# Reshaping an antibody against a DUF2007 protein

The target is a DUF2007 domain-containing protein from Flammeovirgaceae, possibly a single domain of the full protein. The site is largely helical, with neighbouring loops and strands adding to its mix of hydrophobic and charged side chains.

Target sequence: MSNWVKIFASDQIYKAEIVKSVLEERGIVAVILDKRDSSYNDFGLREVMVDESRKEEAETIIKQDVELK

Starting antibody Fv: VH: QVQLVQSGAEVKKPGASVKVSCKASGYTFRYQVITWVRQAPGQGLEWMGWIILINGFTNYAQRLQGRVTMTTDTSTSTAYMELRSLRSDDTAVYYCARIAFSIYDDKYGGFDPWGQGTLVTVSS VL: DIQMTQSPSSLSASVGDRVTITCRASQSIIENLNWYQQKPGKAPKLLISAASTLQSGVPSRFSGSGSGTDFTLTISSLQPDDFATYYCQQGYRGVYTFGQGTKLEIK

A model of the two together, with the target as the first chain:
């Protein structure tokens, strides 16, 4: 059984969706959690989660493939 | 460099629909976000929404929810904006643009480049 | 939606003047503010992103400042090419709103 870890977070929805799409194209299952504060203050924060065993690979992919500059 | 080329001007009657295309040409990043902005004659700019080219995920301006649909054809690097149930106050120039961003760097976020604009005239 | 209010709605100035245009958000947008220049018949041109980041190819006489709710665009020495309408734009959390515009006329 695996632990899910955060590898990316943004309040810009399109960044989280792009990161998830890229990881899945490379065979890494990714889930977006819509982080919500119990005080109702932080709607729209998105965290991209992967299995801990894929953390380093996922972080490398994002840095190398998704950075479009 | 990305260039955005839009379809030509359109004349429509009230109640009809219009679909404007925006083709990315030159060097194309598969992770582009295309946004749509309109400008009625003599008026300011109104943001309409955006679409992620690779997966078709959209976010629409609340005012236009239910009347606008944005789609993409990734094989041709083309985004589309369809506006339904047209009214005379939908007469405007419709622009597409790319949202310029970096995944980790917050110094970006503006719209660059822009398409040339598409005039849509809604009249009886 | 976050409302963006620009001031002034229009102004006239002479070549060489220092010009300041302000933009106020109805709530904090941190630094998620962009400035555009638009000339008649043309698409807008991005000048400044993230409140203060000058875009490539934009003359250094343009600068932006501010955070939170109050932002300024400054043209330090106005040139004839600067005749245009200027728009601010917020982009907080992937939702965008433009200010109503400021028309700058050269005397």
């Amino acid at each position: 059984m695996s632990n899910w870890v955060k590898i990316f977070a943004s309040d810009q929805i399109y960044k989280a969706e792009i990161v998830k799409s890229v990881l899945e194209e490379r065979g890494i299952v990714a889930v977006i959690l819509d982080k919500r504060d119990s005080s109702y203050n932080d709607f729209g924060l998105r965290e991209v989660m992967v299995d801990e065993s894929r953390k380093e690979e996922a972080e490398t992919i994002i840095k190398q493939d998704v950075e479009l500059k | 460099q990305v260039q955005l080329v839009q379809s030509g001007a359109e004349v429509k009657k009230p109640g009809a629909s219009v679909k404007v295309s925006c083709k990315a040409s030159g060097y194309t990043f598969r992770y582009q976000v295309i946004t749509w902005v309109r400008q009625a004659p003599g008026q300011g700019l109104e943001w309409m929404g955006w679409i992620i080219l690779i997966n078709g995920f959209t976010n629409y301006a609340q005012r236009l929810q239910g009347r606008v649909t944005m789609t993409t054809d990734t094989s041709t690097s083309t985004a589309y904006m369809e506006l339904r149930s047209l009214r005379s106050d939908d007469t405007a120039v419709y622009y597409c643009a790319r949202i310029a961003f970096s995944i980790y760097d917050d110094k970006y976020g503006g719209f660059d480049p822009w398409g040339q604009g598409t005039l849509v005239t809604v009249s009886s | 939606d976050i409302q963006m209010t620009q001031s002034p709605s229009s102004l006239s100035a002479s070549v060489g003047d220092r010009v300041t245009i302000t933009c106020r958000a109805s709530q904090s947008i941190i630094e998620n503010l962009n400035w555009y220049q638009q000339k008649p018949g043309k698409a807008p041109k991005l000048l400044i992103s993230a409140a203060s980041t000058l875009q490539s190819g934009v003359p250094s006489r343009f600068s932006g400042s501010g955070s939170g709710t109050d932002f300024t665009l400054t043209i330090s020495s106005l040139q004839p090419d600067d005749f245009a309408t200027y728009y601010c734009q917020q982009g907080y959390r992937g939702v965008y709103t433009f200010g109503q515009g400021t028309k700058l006329e050269i005397k």

All structures and effects on binding here are a model's computed estimates, not measurements. Antibody residues carry HC (heavy chain) or LC (light chain) and are numbered sequentially along each chain. Residues without a prefix belong to the target. Each variant is compared with the parent sequence, the best design so far.

## HC p.Ile52Asn + HC p.Ile99Val + LC p.Arg93Leu

With these mutations in place, the antibody is predicted to bind far worse. In the parent sequence, both isoleucines rest against Tyr14, while LC Arg93 hydrogen-bonds to the Phe43 backbone. The variant cannot be placed reliably, so weakened packing around Tyr14 is only a possible cause.

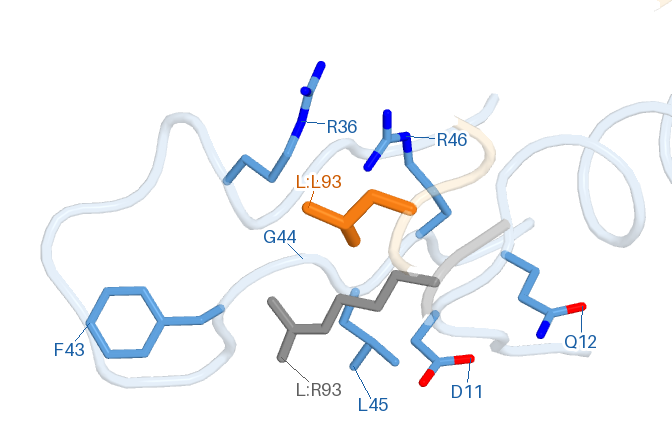
LC p.Arg93Leu near Asp11 and Phe43, with the old side chain gray, the new one orange and target residues blue. These views use one predicted model apiece and draw its polar contacts as dashes; the text counts only contacts that most of the models share.

## HC p.Arg30Val + HC p.Val33Tyr + LC p.Tyr96Val

Introducing this trio sharply lowers predicted affinity and leaves the binding geometry uncertain. Valine cannot keep HC Arg30's salt bridge to Glu25, and tyrosine may be too bulky where HC Val33 meets Tyr14. The original LC Tyr96 only grazes the target.

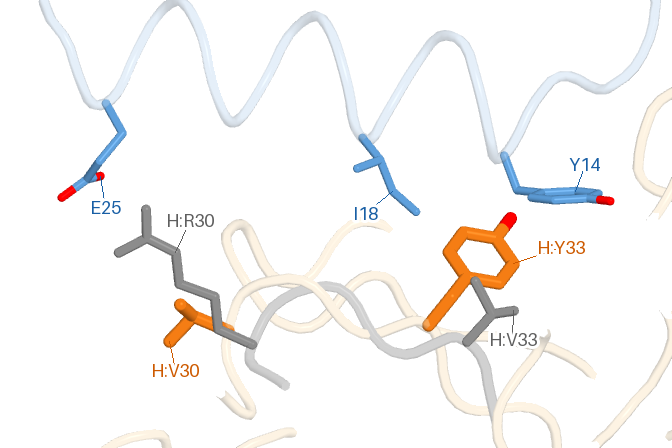
HC p.Val33Tyr + HC p.Arg30Val beside Tyr14, Ile18 and Glu25.

## HC p.Phe29Asp + LC p.Arg93Tyr

The prediction for this pair is a probable wash. LC Tyr93 gives up the arginine's hydrogen bond but lies along Asp42, Phe43 and Gly44, perhaps an even trade. Neither residue at HC position 29 makes lasting contact.

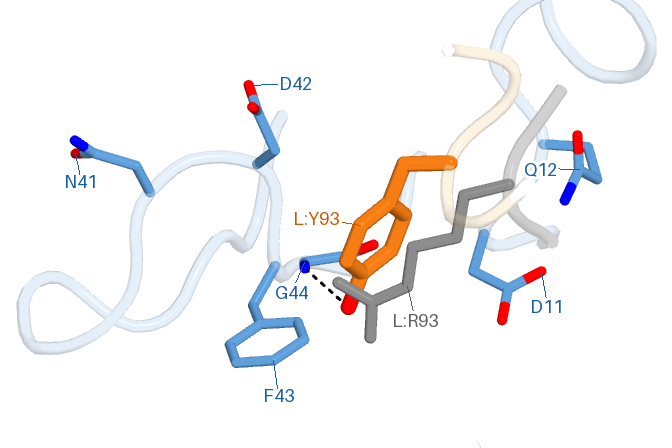
LC p.Arg93Tyr with Asp11, Asp42, Phe43 and Gly44.

## HC p.Tyr108Asp + LC p.Gly94Leu

The model suggests that these mutations leave affinity lower than before. HC position 108 loses its contact with Lys69. LC Leu94 presses against Gln12, Ile13 and Tyr14, but the backbone hydrogen bonds from LC positions 91 and 94 to Gln12 disappear, possibly because leucine crowds the loop.

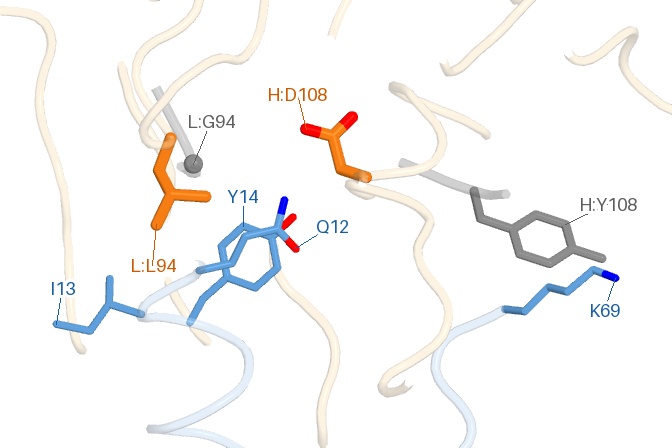
LC p.Gly94Leu + HC p.Tyr108Asp with Gln12, Ile13, Tyr14 and Lys69.

## HC p.Phe29Leu + HC p.Ser102Gly

In the modelled complex, this variant binds about as favorably as the parent sequence. HC position 102 hydrogen-bonds to Lys15 through its backbone, which glycine can do too. HC position 29 still has no stable contact.

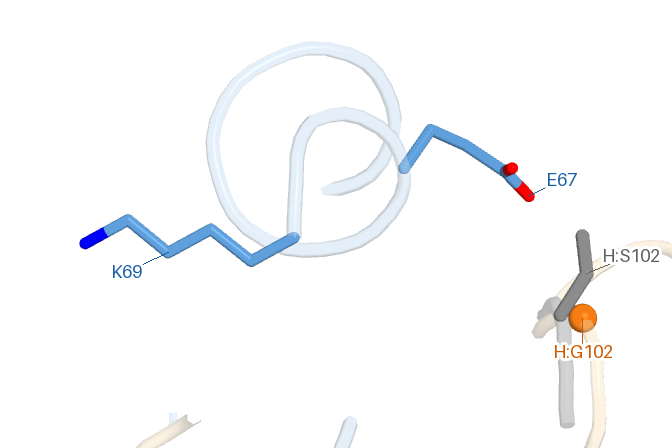
HC p.Ser102Gly with Glu67 and Lys69.

## HC p.Phe101Ser + HC p.Asp105Ser

With both serines in place, expected binding is much weaker, and no dependable complex emerges. HC Phe101 covers Tyr14, Lys15 and Ile18, whereas HC Asp105 merely brushes Lys15, so losing the ring seems the likelier cause.

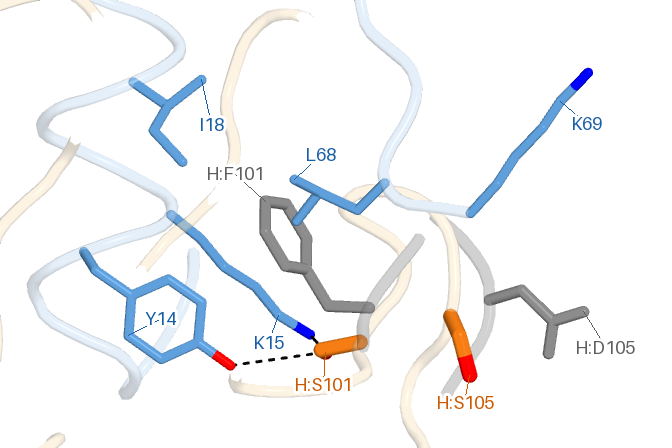
HC p.Phe101Ser + HC p.Asp105Ser near Tyr14, Lys15 and Ile18.

## HC p.Ile54Val + HC p.Tyr108Phe

Introducing these mutations leaves computed affinity essentially unchanged. HC position 54 skims Ser21 and Glu25 either way. HC Phe108 lacks the tyrosine's contact with Lys69, suggesting that this contact is dispensable.

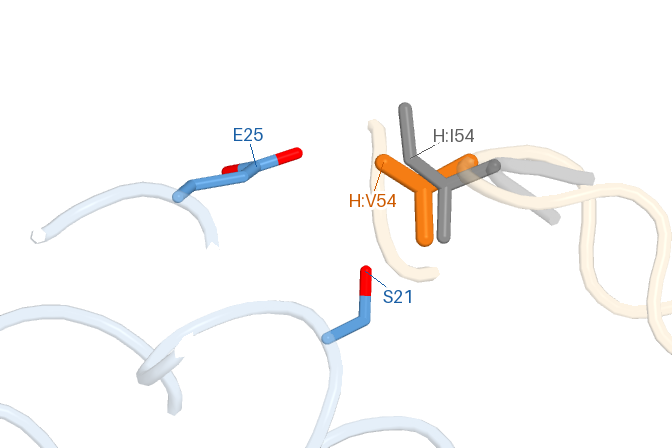
HC p.Ile54Val beside Ser21 and Glu25.

## HC p.Tyr31Glu + HC p.Ile54Phe

This combination is predicted to make little difference. HC Glu31 still touches Ile18 but loses Val22, Asp65 and Val66. Meanwhile, the larger HC Phe54 settles against Ile18 and Ser21, which may compensate.

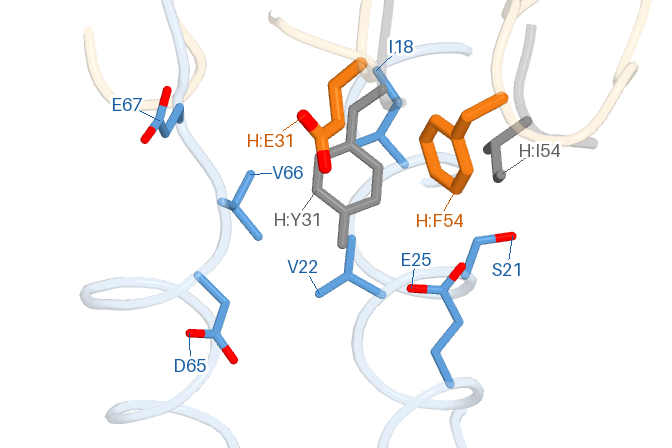
HC p.Tyr31Glu + HC p.Ile54Phe with Ile18, Ser21, Val22 and Val66.

## HC p.Val33Lys + HC p.Phe101Gly

The model puts this variant's affinity far below that of the parent sequence. Both original residues contact Tyr14. Adding a charge while removing a ring probably spoils that hydrophobic pocket, though the structure is too uncertain to show how.

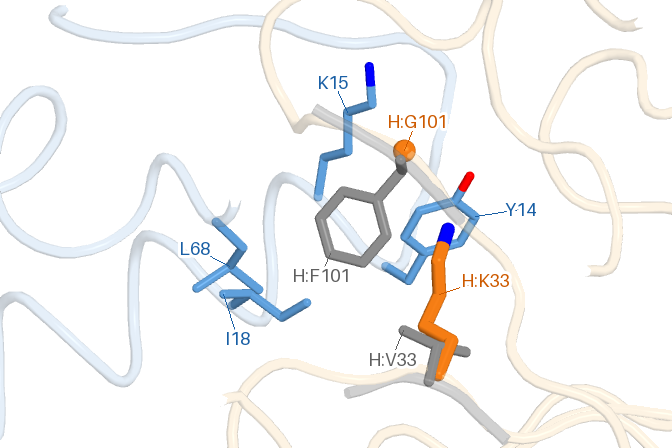
HC p.Phe101Gly + HC p.Val33Lys, overlaid on the parent sequence's pose, near Tyr14, Lys15 and Ile18.

## HC p.Tyr108Glu + LC p.Val95Leu

In the computed complex, this variant roughly matches the parent sequence. HC Glu108 lets go of Lys69, and LC position 95 makes no regular contact before or after. Tolerance of an acid at HC position 108 points toward LC Leu94 as the earlier problem, without proving it.

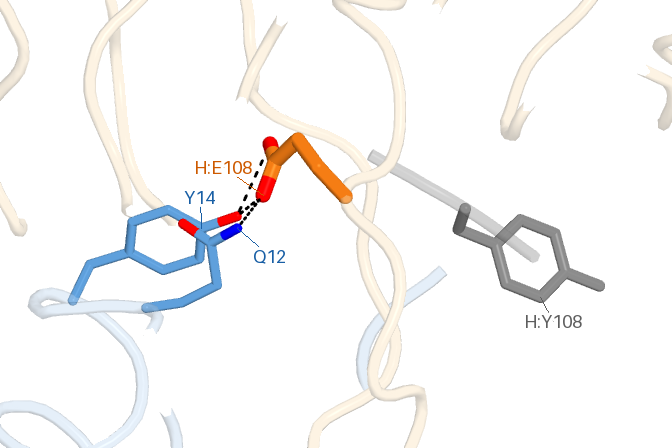
HC p.Tyr108Glu near Gln12 and Tyr14, with the old binder overlaid on the new pose.

## HC p.Phe101Leu + LC p.Asn32Phe

With this pair, the antibody is predicted to bind worse. HC Leu101 keeps Tyr14 and Lys15 but misses Ile18, and HC Tyr104 loses contact with Phe8. New contacts, including LC Phe32 against Gln12, apparently fail to make up the difference. The starting design remains the parent sequence.

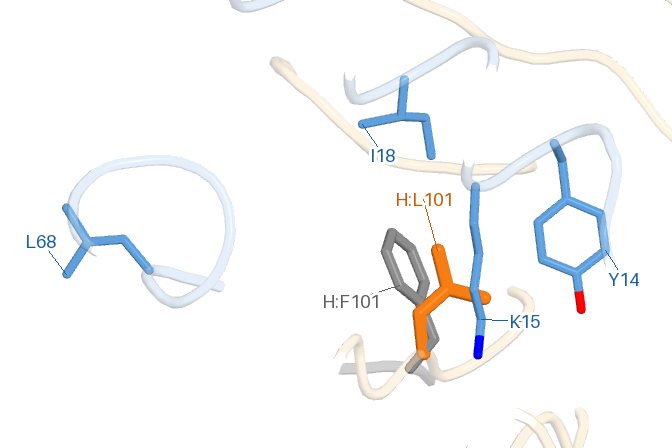
HC p.Phe101Leu with Tyr14, Lys15 and Ile18.

## HC p.Ile103Leu + LC p.Gly94Ser

Introducing these mutations increases predicted affinity. HC Leu103 retains Phe8, Lys15 and Val66 and also reaches Val19. LC Ser94 keeps the backbone bond to Gln12, adds hydrogen bonds to Gln12 and the Ile13 backbone, and nestles against Ile13 and Tyr14. A small polar side chain seems to fit here better than leucine, though either mutation could drive the gain. This variant becomes the parent sequence.

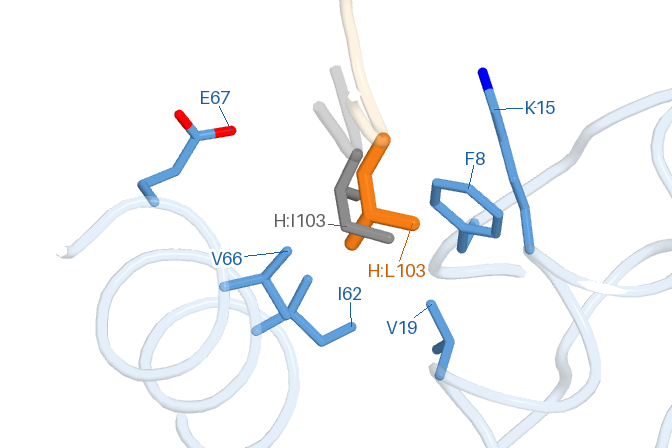
HC p.Ile103Leu among Phe8, Lys15, Val19 and Val66.

## HC p.Ile99Tyr + HC p.Phe101Leu

The prediction here is a severe impairment, with no trustworthy placement on the target. Both positions normally flank Tyr14. Tyrosine may overfill the space at HC position 99, while leucine again removes the ring at HC position 101.

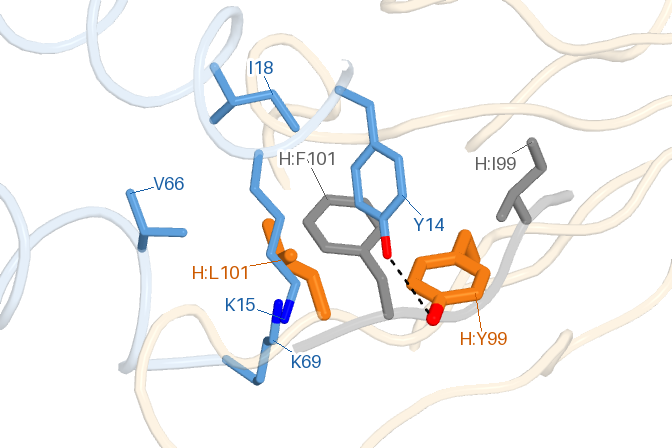
HC p.Phe101Leu + HC p.Ile99Tyr near Tyr14, Lys15 and Ile18.

## HC p.Phe101Trp + HC p.Ser102Val + LC p.Tyr92Leu

The model suggests that this trio raises affinity. HC Trp101 holds Tyr14, Lys15 and Ile18 and extends to Val66. HC Val102 preserves the backbone bond to Lys15, and LC Leu92 sheds only marginal contacts. Nearby, HC Leu103 trades packing against Lys15 and Val19 for a backbone bond to Lys15 and contact with Glu67. The broader ring is a plausible contributor, though untested alone, and all three mutations carry forward.

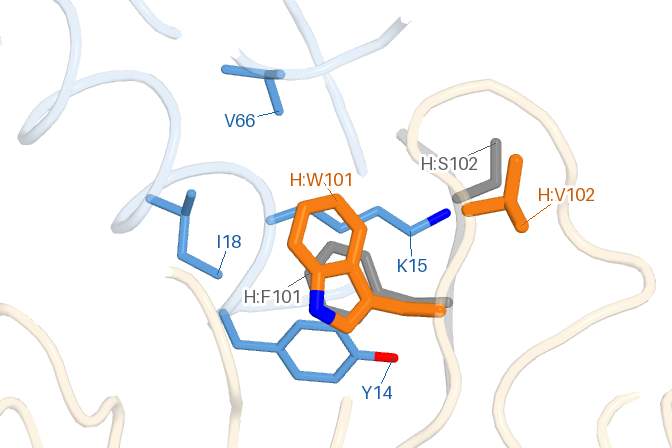
HC p.Phe101Trp + HC p.Ser102Val with Tyr14, Lys15, Ile18 and Val66.

## HC p.Ile54Tyr + LC p.Asn32Arg

In the modelled complex, this variant binds more favorably than the parent sequence. Two positions that hardly met the target now engage it: HC Tyr54 rests on Ser21, and LC Arg32 forms a salt bridge with Asp11. The gains apparently outweigh losing LC Ser94's backbone bond to Gln12 and HC Phe57's contact with Ile13. Both mutations are kept.

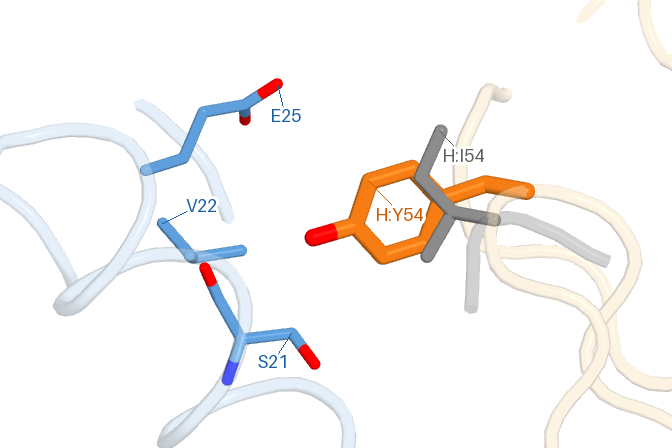
HC p.Ile54Tyr beside Ser21, Val22 and Glu25.

## HC p.Arg30Asn + HC p.Ile99Met

With these mutations in place, the antibody is expected to bind worse. HC Asn30 loses the salt bridge to Glu25, although HC Tyr54 picks up a hydrogen bond there. HC Met99 still touches Tyr14, so the lost charge pair is the more visible explanation. The parent sequence stands.

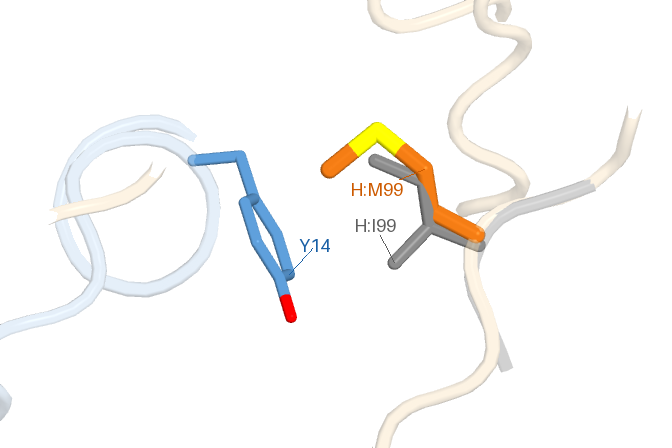
HC p.Ile99Met next to Tyr14.

## What this target wants from a binder

The best design carries HC p.Ile54Tyr + HC p.Phe101Trp + HC p.Ser102Val + HC p.Ile103Leu + LC p.Asn32Arg + LC p.Gly94Ser and is predicted to bind far better than the start.

Final sequence: VH: QVQLVQSGAEVKKPGASVKVSCKASGYTFRYQVITWVRQAPGQGLEWMGWIILYNGFTNYAQRLQGRVTMTTDTSTSTAYMELRSLRSDDTAVYYCARIAWVLYDDKYGGFDPWGQGTLVTVSS VL: DIQMTQSPSSLSASVGDRVTITCRASQSIIERLNWYQQKPGKAPKLLISAASTLQSGVPSRFSGSGSGTDFTLTISSLQPDDFATYYCQQGLRSVYTFGQGTKLEIK

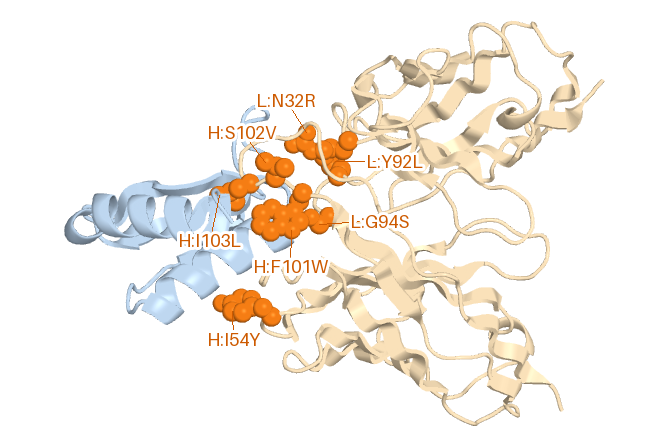
The final complex, with the target pale blue, the antibody pale orange and mutated side chains as orange spheres.

Because mutations always come in groups, lessons about single positions are inferences. The predictions favor a hydrophobic enclosure for Tyr14, built from HC Val33, HC Trp50, HC Ile52, HC Ile99 and a large aromatic at HC position 101 that also reaches Ile18. Alongside it, HC Leu103 and HC Tyr104 cover Phe8, while backbone hydrogen bonds and HC Asp106 hold Lys15.

Around that core, they favor arginines at HC position 30 and LC position 32, facing Glu25 and Asp11 respectively, a tyrosine at HC position 54, and a small hydrogen-bonding residue at LC position 94. HC positions 29, 102 and 108 appear fairly tolerant. The changes to avoid are shrinking HC position 101, adding bulk at LC position 94, breaking the Glu25 salt bridge, and altering the size or polarity of the aliphatic residues around Tyr14.